# Binder substitutions on the acidic and hydrophobic face of HD_0986

## The target surface and the starting design

The binder covers a mixed surface on its target, where acidic side chains lie beside tyrosine, phenylalanine and leucine. The target is HD_0986, a putative double-stranded DNA mimic protein from Gammaproteobacteria. Nothing here was tested at the bench: the structures, and every effect on binding, are a model's predictions.

Target sequence: MHKLTPDEAIDIAYDIFLEMAGEHLEPADILLFNLQFEERGAVEMVETSDRWEEEIGTLIDPTAFAEVWVGLVNDKDEMDDVFARFLISHQAENREYHVIWKE

Starting binder, a helical minibinder of 84 residues: PEKEKEEVRKLLEEVLEAGKKLVEKAEKEGGDPKIIGKQKQLGRNVKQLLKLLEKSETKEEVEKVVEYLDIIIARMDAVKKKLQ

Computed backbone of the complex, before any changes:
Amino acid sequence: MHKLTPDEAIDIAYDIFLEMAGEHLEPADILLFNLQFEERGAVEMVETSDRWEEEIGTLIDPTAFAEVWVGLVNDKDEMDDVFARFLISHQAENREYHVIWKE
Amino acid sequence: PEKEKEEVRKLLEEVLEAGKKLVEKAEKEGGDPKIIGKQKQLGRNVKQLLKLLEKSETKEEVEKVVEYLDIIIARMDAVKKKLQ
Repeated sequence: MHKLTPDEAIDIAYDIFLEMAGEHLEPADILLFNLQFEERGAVEMVETSDRWEEEIGTLIDPTAFAEVWVGLVNDKDEMDDVFARFLISHQAENREYHVIWKE
Repeated sequence: PEKEKEEVRKLLEEVLEAGKKLVEKAEKEGGDPKIIGKQKQLGRNVKQLLKLLEKSETKEEVEKVVEYLDIIIARMDAVKKKLQ
């Protein structure tokens, strides 16, 4: 089974964000706000897996997904304002994903 | 606007290629992954500008793409400085 690399997960999340943001943001707003995309490590995903069931209303296997955050970074290049979190299945066939918007 | 679009397309492609080379060099030299990630994101932004340019039908729309490209170039300069 091919697992998504960080760059592959970010590319998928970027495309999803552009499609969803197009109803509320222009594609150029990602550029104008200097939004960054950050893949979260597998250990962090396992530690937060209980939250996923509550936030998306279904059980998921956190080892079957990549997590990507999109948001703003501060002067220390730390992401401190997260706009959305993406769960993207490693399984390419009928690729499942979930988006959790801030608030 | 077709001649103008061709000129802008060439610029976008050159910027995209320059960004790829900057990433390749920085990864080889052990650059800060967070800063390299910023350059990778700028590359994604250039690819989206290429798509936007192809949909552009007026000089005003093409000029807007140039405005966005100028922002990317300035950010690439900042990234290059941080990687030194």

On the target, one helical stretch contributes Asp7, Ile10, Asp11, Tyr14 and Leu18, and another contributes Ala28, Leu31 and Leu32. Asn34 and Phe37 lie in strands, and Asp77 in a loop.

In the starting model, helix 2 of the binder supplies most of the contacts. Its Lys34 and Lys38 engage target Asp77, Lys40 pairs with Asp7, and Arg44 pairs with Asp11. Gln41, Asn45 and Gln48 gather around Tyr14. From helix 3, Tyr68, Ile71 and Ile72 cover the leucine-rich patch, and Arg75 hydrogen-bonds to the backbone of Leu31 and Leu32. This design was the first current lead, and each candidate below is compared with the lead of its moment.

## Candidate 1: Arg44Lys

Arg44, on binder helix 2, was replaced by lysine. Predicted affinity was far lower, and the current lead stayed unchanged. Arg44 had packed against target Ile10 and Tyr14 and formed a salt bridge with Asp11, while its own backbone hydrogen-bonded to Tyr14. With Lys44 the model found no reliable placement for the binder. Lysine keeps the positive charge, so charge alone was apparently not enough; arginine's larger, flatter charged group may matter between an aspartate and a tyrosine.

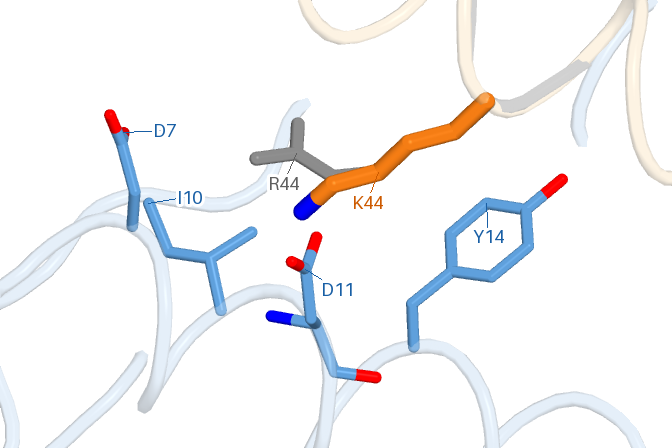
Arg44Lys laid onto the earlier design's pose, with the old side chain in gray, the new one in orange, and target residues Asp7, Ile10, Asp11 and Tyr14 in blue. Dashes in these pictures mark polar contacts in a single prediction; some don't hold up in repeat predictions, and the text doesn't count them.

## Candidate 2: Gln41Asn

Gln41, also on helix 2, was replaced by asparagine. The substitution was predicted to be neutral, and it was not carried forward. Gln41 had packed against target Tyr14 and Phe37; Asn41 kept Phe37 but lost Tyr14, as might be expected of a shorter side chain with the same amide group. Elsewhere, binder Leu49 gained packing against target Leu31, which may have offset the loss.

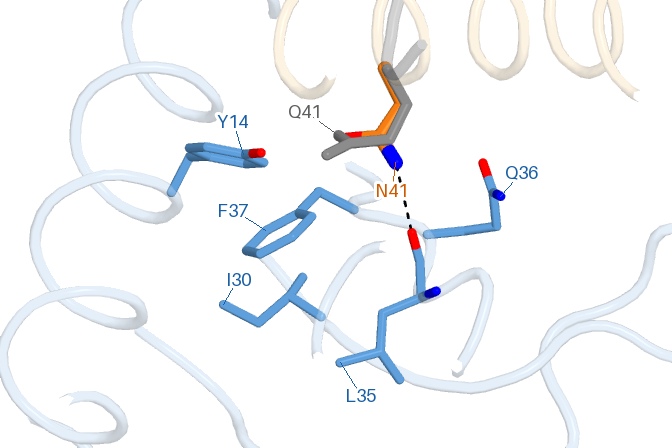
Gln41Asn, shown with target residues Tyr14, Ile30, Leu35, Gln36 and Phe37.

## Candidate 3: Tyr68His

Tyr68, on helix 3, was replaced by histidine. Predicted affinity increased, and the variant became the current lead. Tyr68 had packed against target Ala28 and Leu32. His68 kept both contacts and added a side-chain hydrogen bond to the backbone of Ala28. Around it, binder Gln48 and Leu49 gained packing against Leu31 and Leu52 gained Pro27, while Ile72 lost Leu31. A smaller aromatic ring that is also polar plausibly suits this spot, though the neighboring changes may share in the gain.

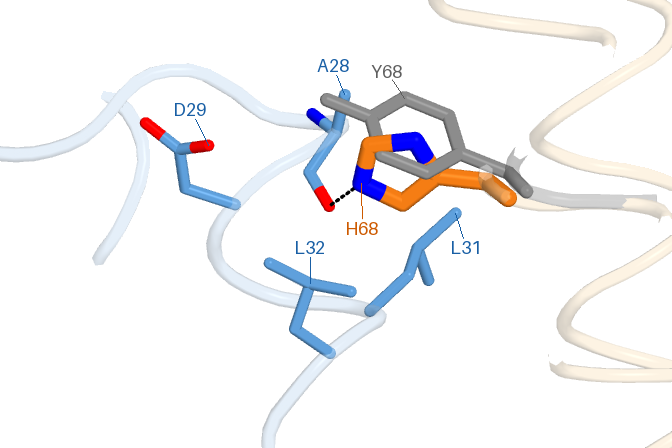
Tyr68His, shown with target residues Ala28, Asp29, Leu31 and Leu32.

## Candidate 4: Lys82Tyr

Lys82, near the end of helix 3, was replaced by tyrosine. It was predicted to destabilize the complex strongly, and the Tyr68His design remained the lead. In that lead, Lys82 formed a salt bridge with target Asp77. Tyrosine carries no positive charge to answer the aspartate, which is a likely part of the problem. The model no longer gave a trustworthy arrangement of the two proteins, so no replacement contacts can be described.

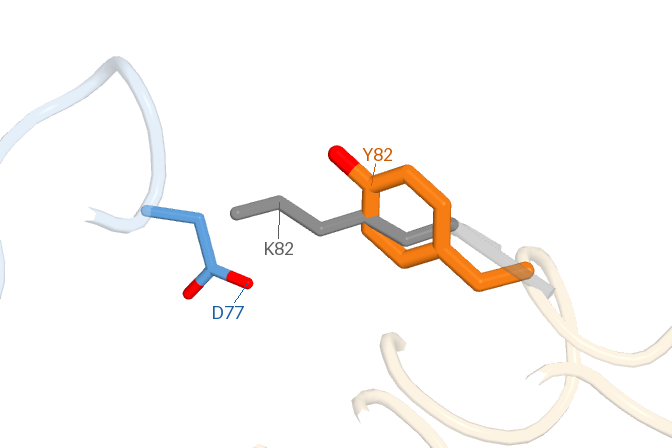
Lys82Tyr, shown with target residue Asp77.

## Candidate 5: Gln41Arg

Gln41 was substituted again, this time with arginine. Predicted affinity fell by a large margin, and the lead did not change. The glutamine packed against target Tyr14 and Phe37, and no dependable pose emerged once arginine took its place. Asparagine had been tolerated here, so the site accepts some change; a longer, charged side chain is probably harder to accommodate between two aromatic residues than a neutral amide.

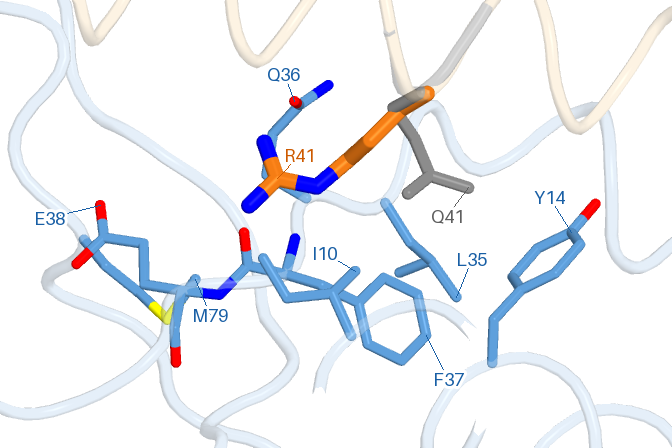
Gln41Arg laid onto the earlier design's pose, with target residues Ile10, Tyr14, Leu35, Gln36, Phe37, Glu38 and Met79.

## Candidate 6: Arg44His

Arg44 was replaced by histidine. The substitution was predicted to be highly deleterious, and the lead was retained. As before, the arginine packed against target Ile10 and Tyr14, paired with Asp11, and hydrogen-bonded to Tyr14 through its backbone. The histidine variant yielded no binding arrangement the model could support. Histidine is shorter than arginine and often uncharged, so it is a weaker partner for an aspartate. Together with the lysine result, this suggests that the site needs both arginine's charge and its shape.

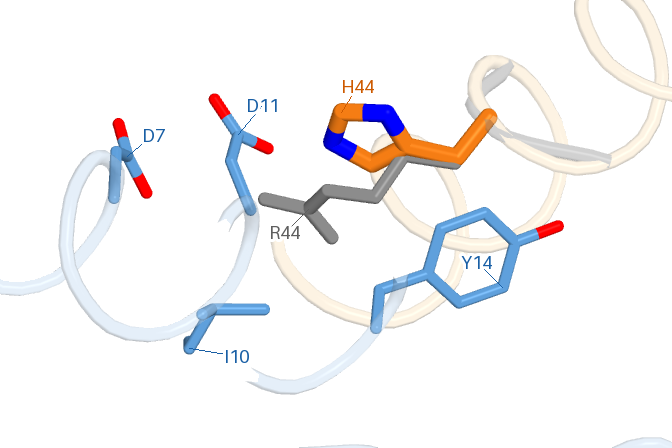
Arg44His laid onto the earlier design's pose, with target residues Asp7, Ile10, Asp11 and Tyr14.

## Candidate 7: Val65Leu

Val65, on helix 3, was replaced by leucine. Predicted affinity was higher, and the variant became the current lead, now carrying Tyr68His and Val65Leu. Val65 had made no lasting contact with the target, and Leu65 made only a marginal one with Ala28. The clearer changes were nearby: binder His68 gained a hydrogen bond to target Asp29, and Ile71 and Arg75 gained packing against Leu32. The extra bulk of leucine may favor this arrangement, but the direct contact is too slight to account for the gain.

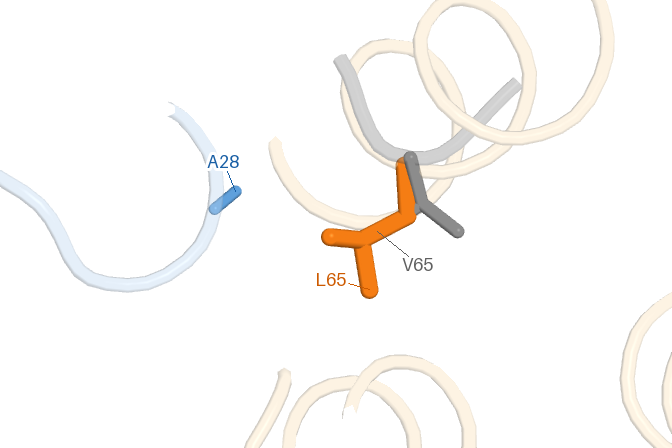
Val65Leu, shown with target residue Ala28.

## Candidate 8: Asn45Met

Asn45, on helix 2, was replaced by methionine. Predicted affinity dropped steeply, leaving the lead in place. Asn45 hydrogen-bonded to target Tyr14 and packed against Leu31, linking a polar contact to a hydrophobic one. Methionine could in principle pack against a leucine, but it cannot replace the amide's hydrogen bonding, which may be why the model lost confidence in the complex.

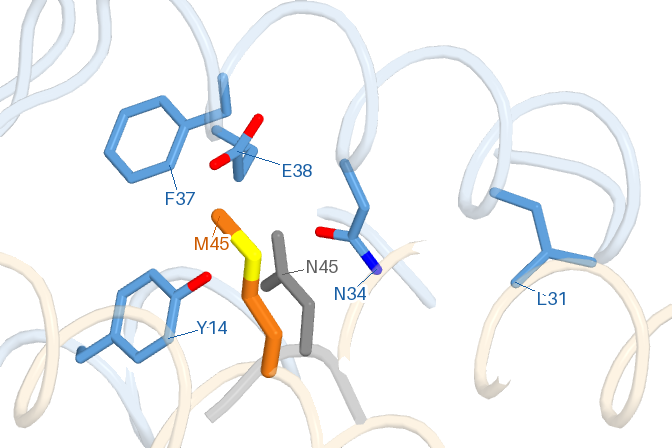
Asn45Met, shown with target residues Tyr14, Leu31, Asn34, Phe37 and Glu38.

## Candidate 9: Ile71Ala

Ile71, on helix 3, was replaced by alanine. This was predicted to destabilize the complex severely, and the lead stood. Ile71 had packed against target Leu32, whereas Ala71 kept no lasting contact. The hydrogen bond from binder His68 to Asp29 and the packing of Arg75 against Leu32 disappeared as well. Alanine's small side chain probably leaves Leu32 poorly covered.

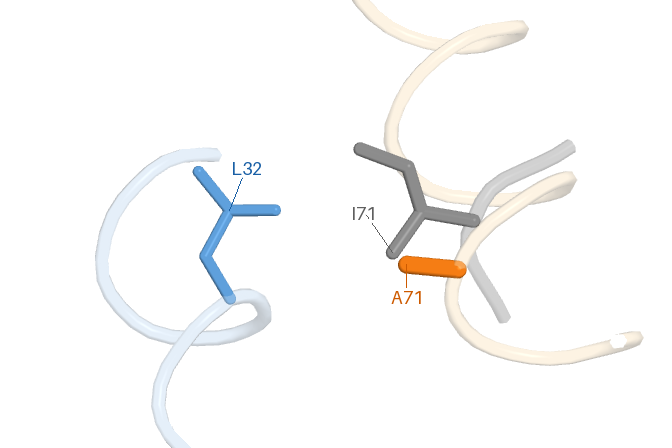
Ile71Ala, shown with target residue Leu32.

## Candidate 10: Asn45Val

Asn45 was replaced by valine. Predicted affinity was again much lower, and the substitution was dropped. The asparagine's hydrogen bond to target Tyr14 and its packing against Leu31 were the contacts at stake, and the model offered no convincing pose without them. Valine is close to asparagine in size but has no polar group, so the loss of polarity is the likelier cause here.

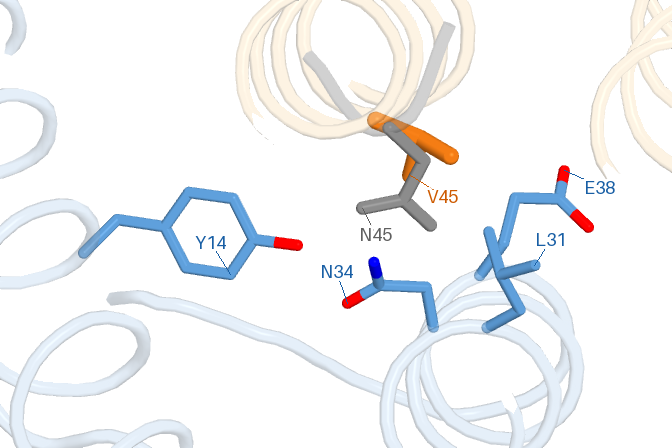
Asn45Val, shown with target residues Tyr14, Leu31, Asn34 and Glu38.

## Candidate 11: Asn45His

Asn45 was next replaced by histidine. It too was predicted to be strongly deleterious, and the lead was unchanged. Yet His45 kept the hydrogen bond to target Tyr14 and the packing against Leu31, and even added packing against Tyr14. The local contacts therefore do not explain the result. The losses lay elsewhere: Lys38 no longer packed against Asp77, His68 lost its hydrogen bond to Asp29, and Ile71 lost Leu32. The bulkier ring may disturb the wider fit.

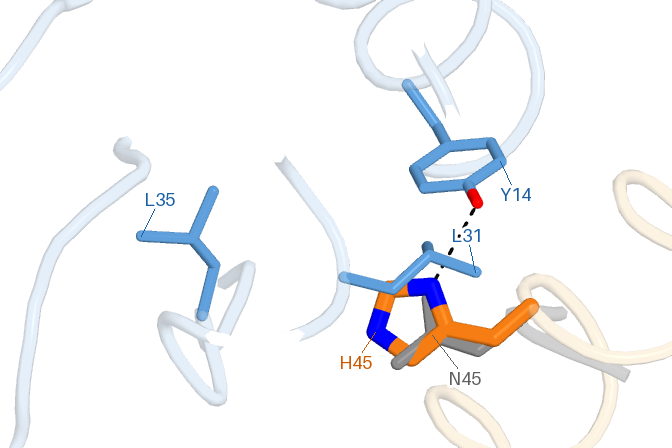
Asn45His, shown with target residues Tyr14, Leu31 and Leu35.

## Candidate 12: Leu52Asn

Leu52, on helix 2, was replaced by asparagine. Predicted affinity decreased greatly, and the lead was kept. Leu52 had packed against target Pro27 and Ala28, but Asn52 touched them only marginally. The His68 hydrogen bond to Asp29 and the Arg75 packing against Leu32 were lost too. A polar amide is a poor substitute for leucine against proline and alanine, which fits the weakened contact.

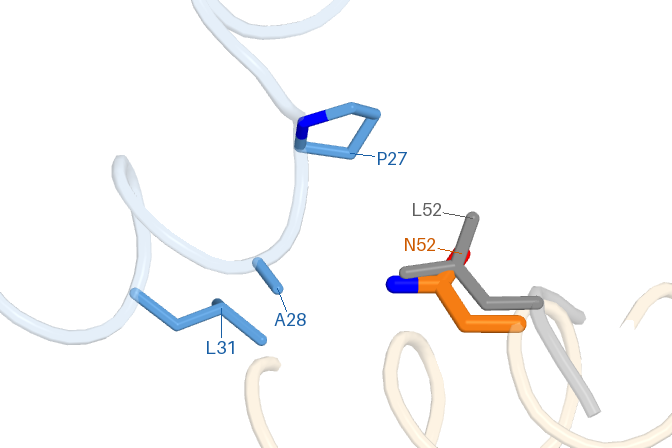
Leu52Asn, shown with target residues Pro27, Ala28 and Leu31.

## Candidate 13: Arg75Pro

Arg75, on helix 3, was replaced by proline. The complex was predicted to be heavily destabilized, and the lead remained as it was. Arg75 had hydrogen-bonded through its side chain to the backbone of target Leu32 while packing against Leu32 and Asn34. No credible pose was obtained with Pro75. Proline lacks that hydrogen-bonding side chain and tends to disrupt helices, and either effect could be responsible.

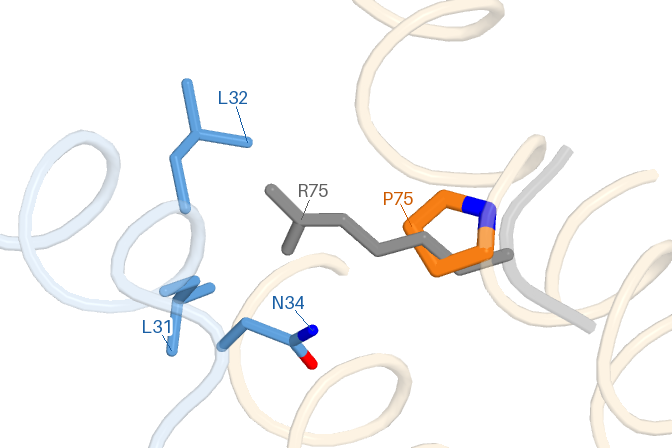
Arg75Pro laid onto the earlier design's pose, with target residues Leu31, Leu32 and Asn34.

## Candidate 14: Ile35Lys

Ile35, on helix 2, was replaced by lysine. Predicted affinity was far below that of the lead, which was retained. Ile35 made only a glancing contact with target Asp77, and a lysine near an aspartate might look favorable on charge alone. The model nevertheless reached no reliable pose, and the recorded contacts do not show why.

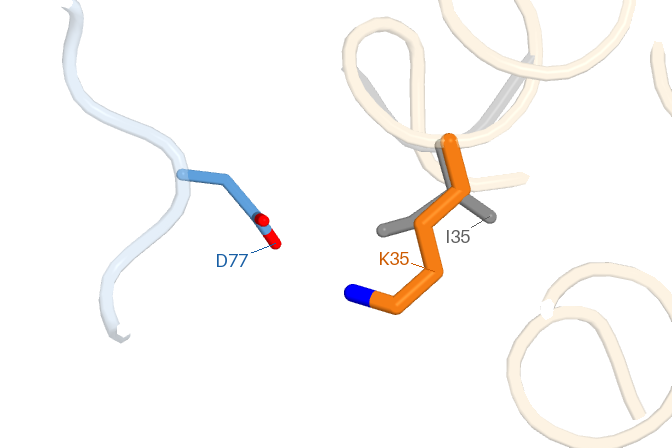
Ile35Lys laid onto the earlier design's pose, with target residue Asp77.

## Candidate 15: Lys38Tyr

Lys38, on helix 2, was replaced by tyrosine. The effect was predicted to be neutral, and the substitution was not adopted. Lys38 had formed a salt bridge with target Asp77 and packed against it. Tyr38 gave up that charge pairing but hydrogen-bonded to Asn34 and packed against Asn34, Val73 and Asp77. Binder Lys82 also gained a hydrogen bond to the backbone of Lys76, while Lys40, His68 and Ile71 each lost a contact. New aromatic and polar contacts seem to have roughly balanced the losses.

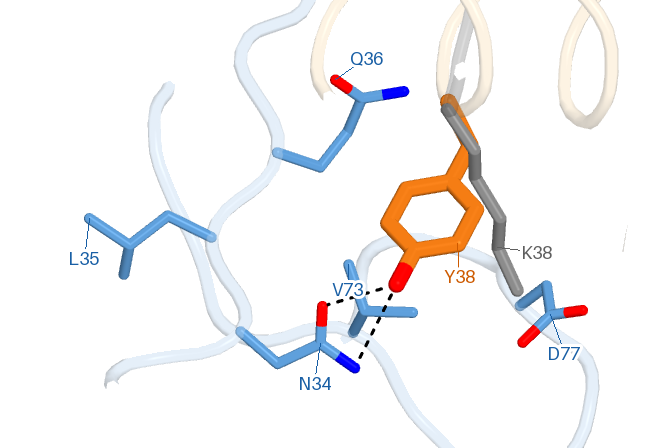
Lys38Tyr, shown with target residues Asn34, Leu35, Gln36, Val73 and Asp77.

## Candidate 16: Leu49His

Leu49, on helix 2, was replaced by histidine. Predicted affinity increased, and the variant became the current lead. Both side chains packed against target Leu31, so the direct contact hardly distinguishes them. Elsewhere, Lys38 gained a hydrogen bond to the backbone of Asp77, Leu52 gained Leu31, and Lys64 gained Ala28. Against this, Gln41 lost its packing against Tyr14, and the hydrogen bonds from Arg44 and Asn45 to Tyr14 disappeared. With gains and losses so mixed, the contacts do not settle the cause.

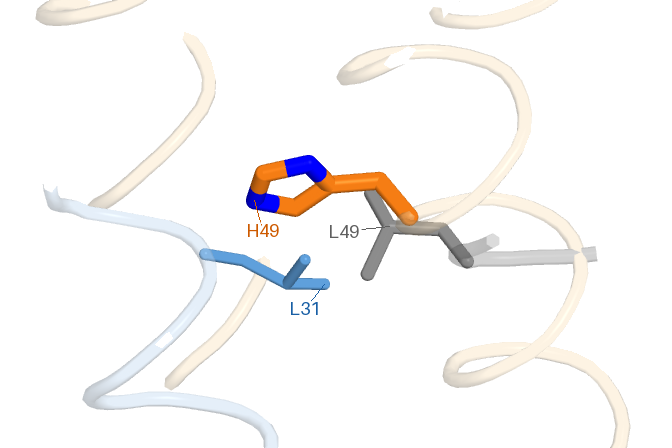
Leu49His, shown with target residue Leu31.

## The final design

The best design overall carries Tyr68His, Val65Leu and Leu49His, and its predicted affinity is far higher than that of the starting binder.

Final binder sequence: PEKEKEEVRKLLEEVLEAGKKLVEKAEKEGGDPKIIGKQKQLGRNVKQHLKLLEKSETKEEVEKLVEHLDIIIARMDAVKKKLQ

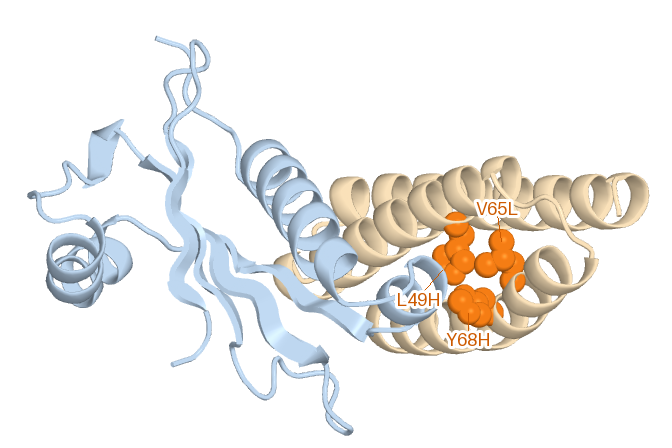
The whole final complex, with the target in pale blue, the binder in pale orange, and the side chains that differ from the start as orange spheres.

## What this target wants from a binder

The predictions favor a positively charged side chain wherever the binder meets the target's aspartates. Arginine at 44, facing Asp7 and Asp11, looks close to essential, since neither lysine nor histidine replaced it. Lysine at 82 suits Asp77, and tyrosine failed there. Position 38 is more forgiving: lysine and tyrosine were predicted to perform about equally. Lys40, paired with Asp7, was never varied, so its importance is only presumed.

Around Tyr14 and Leu31, the predictions favor keeping asparagine at 45, where methionine, valine and histidine all failed. At 41 a neutral amide is preferred: glutamine and asparagine were similar, while arginine was strongly disfavored.

Against Pro27, Ala28 and Leu32, leucine at 52 and isoleucine at 71 appear valuable, and polar or undersized replacements are best avoided. Histidine is favored over tyrosine at 68 and over leucine at 49, and leucine over valine at 65, although direct contacts explain the last two poorly. Arginine at 75 holds the backbone of Leu32, and proline should be avoided there. Lysine at 35 is also disfavored, a reminder that adding positive charge near an aspartate is not a gain in itself.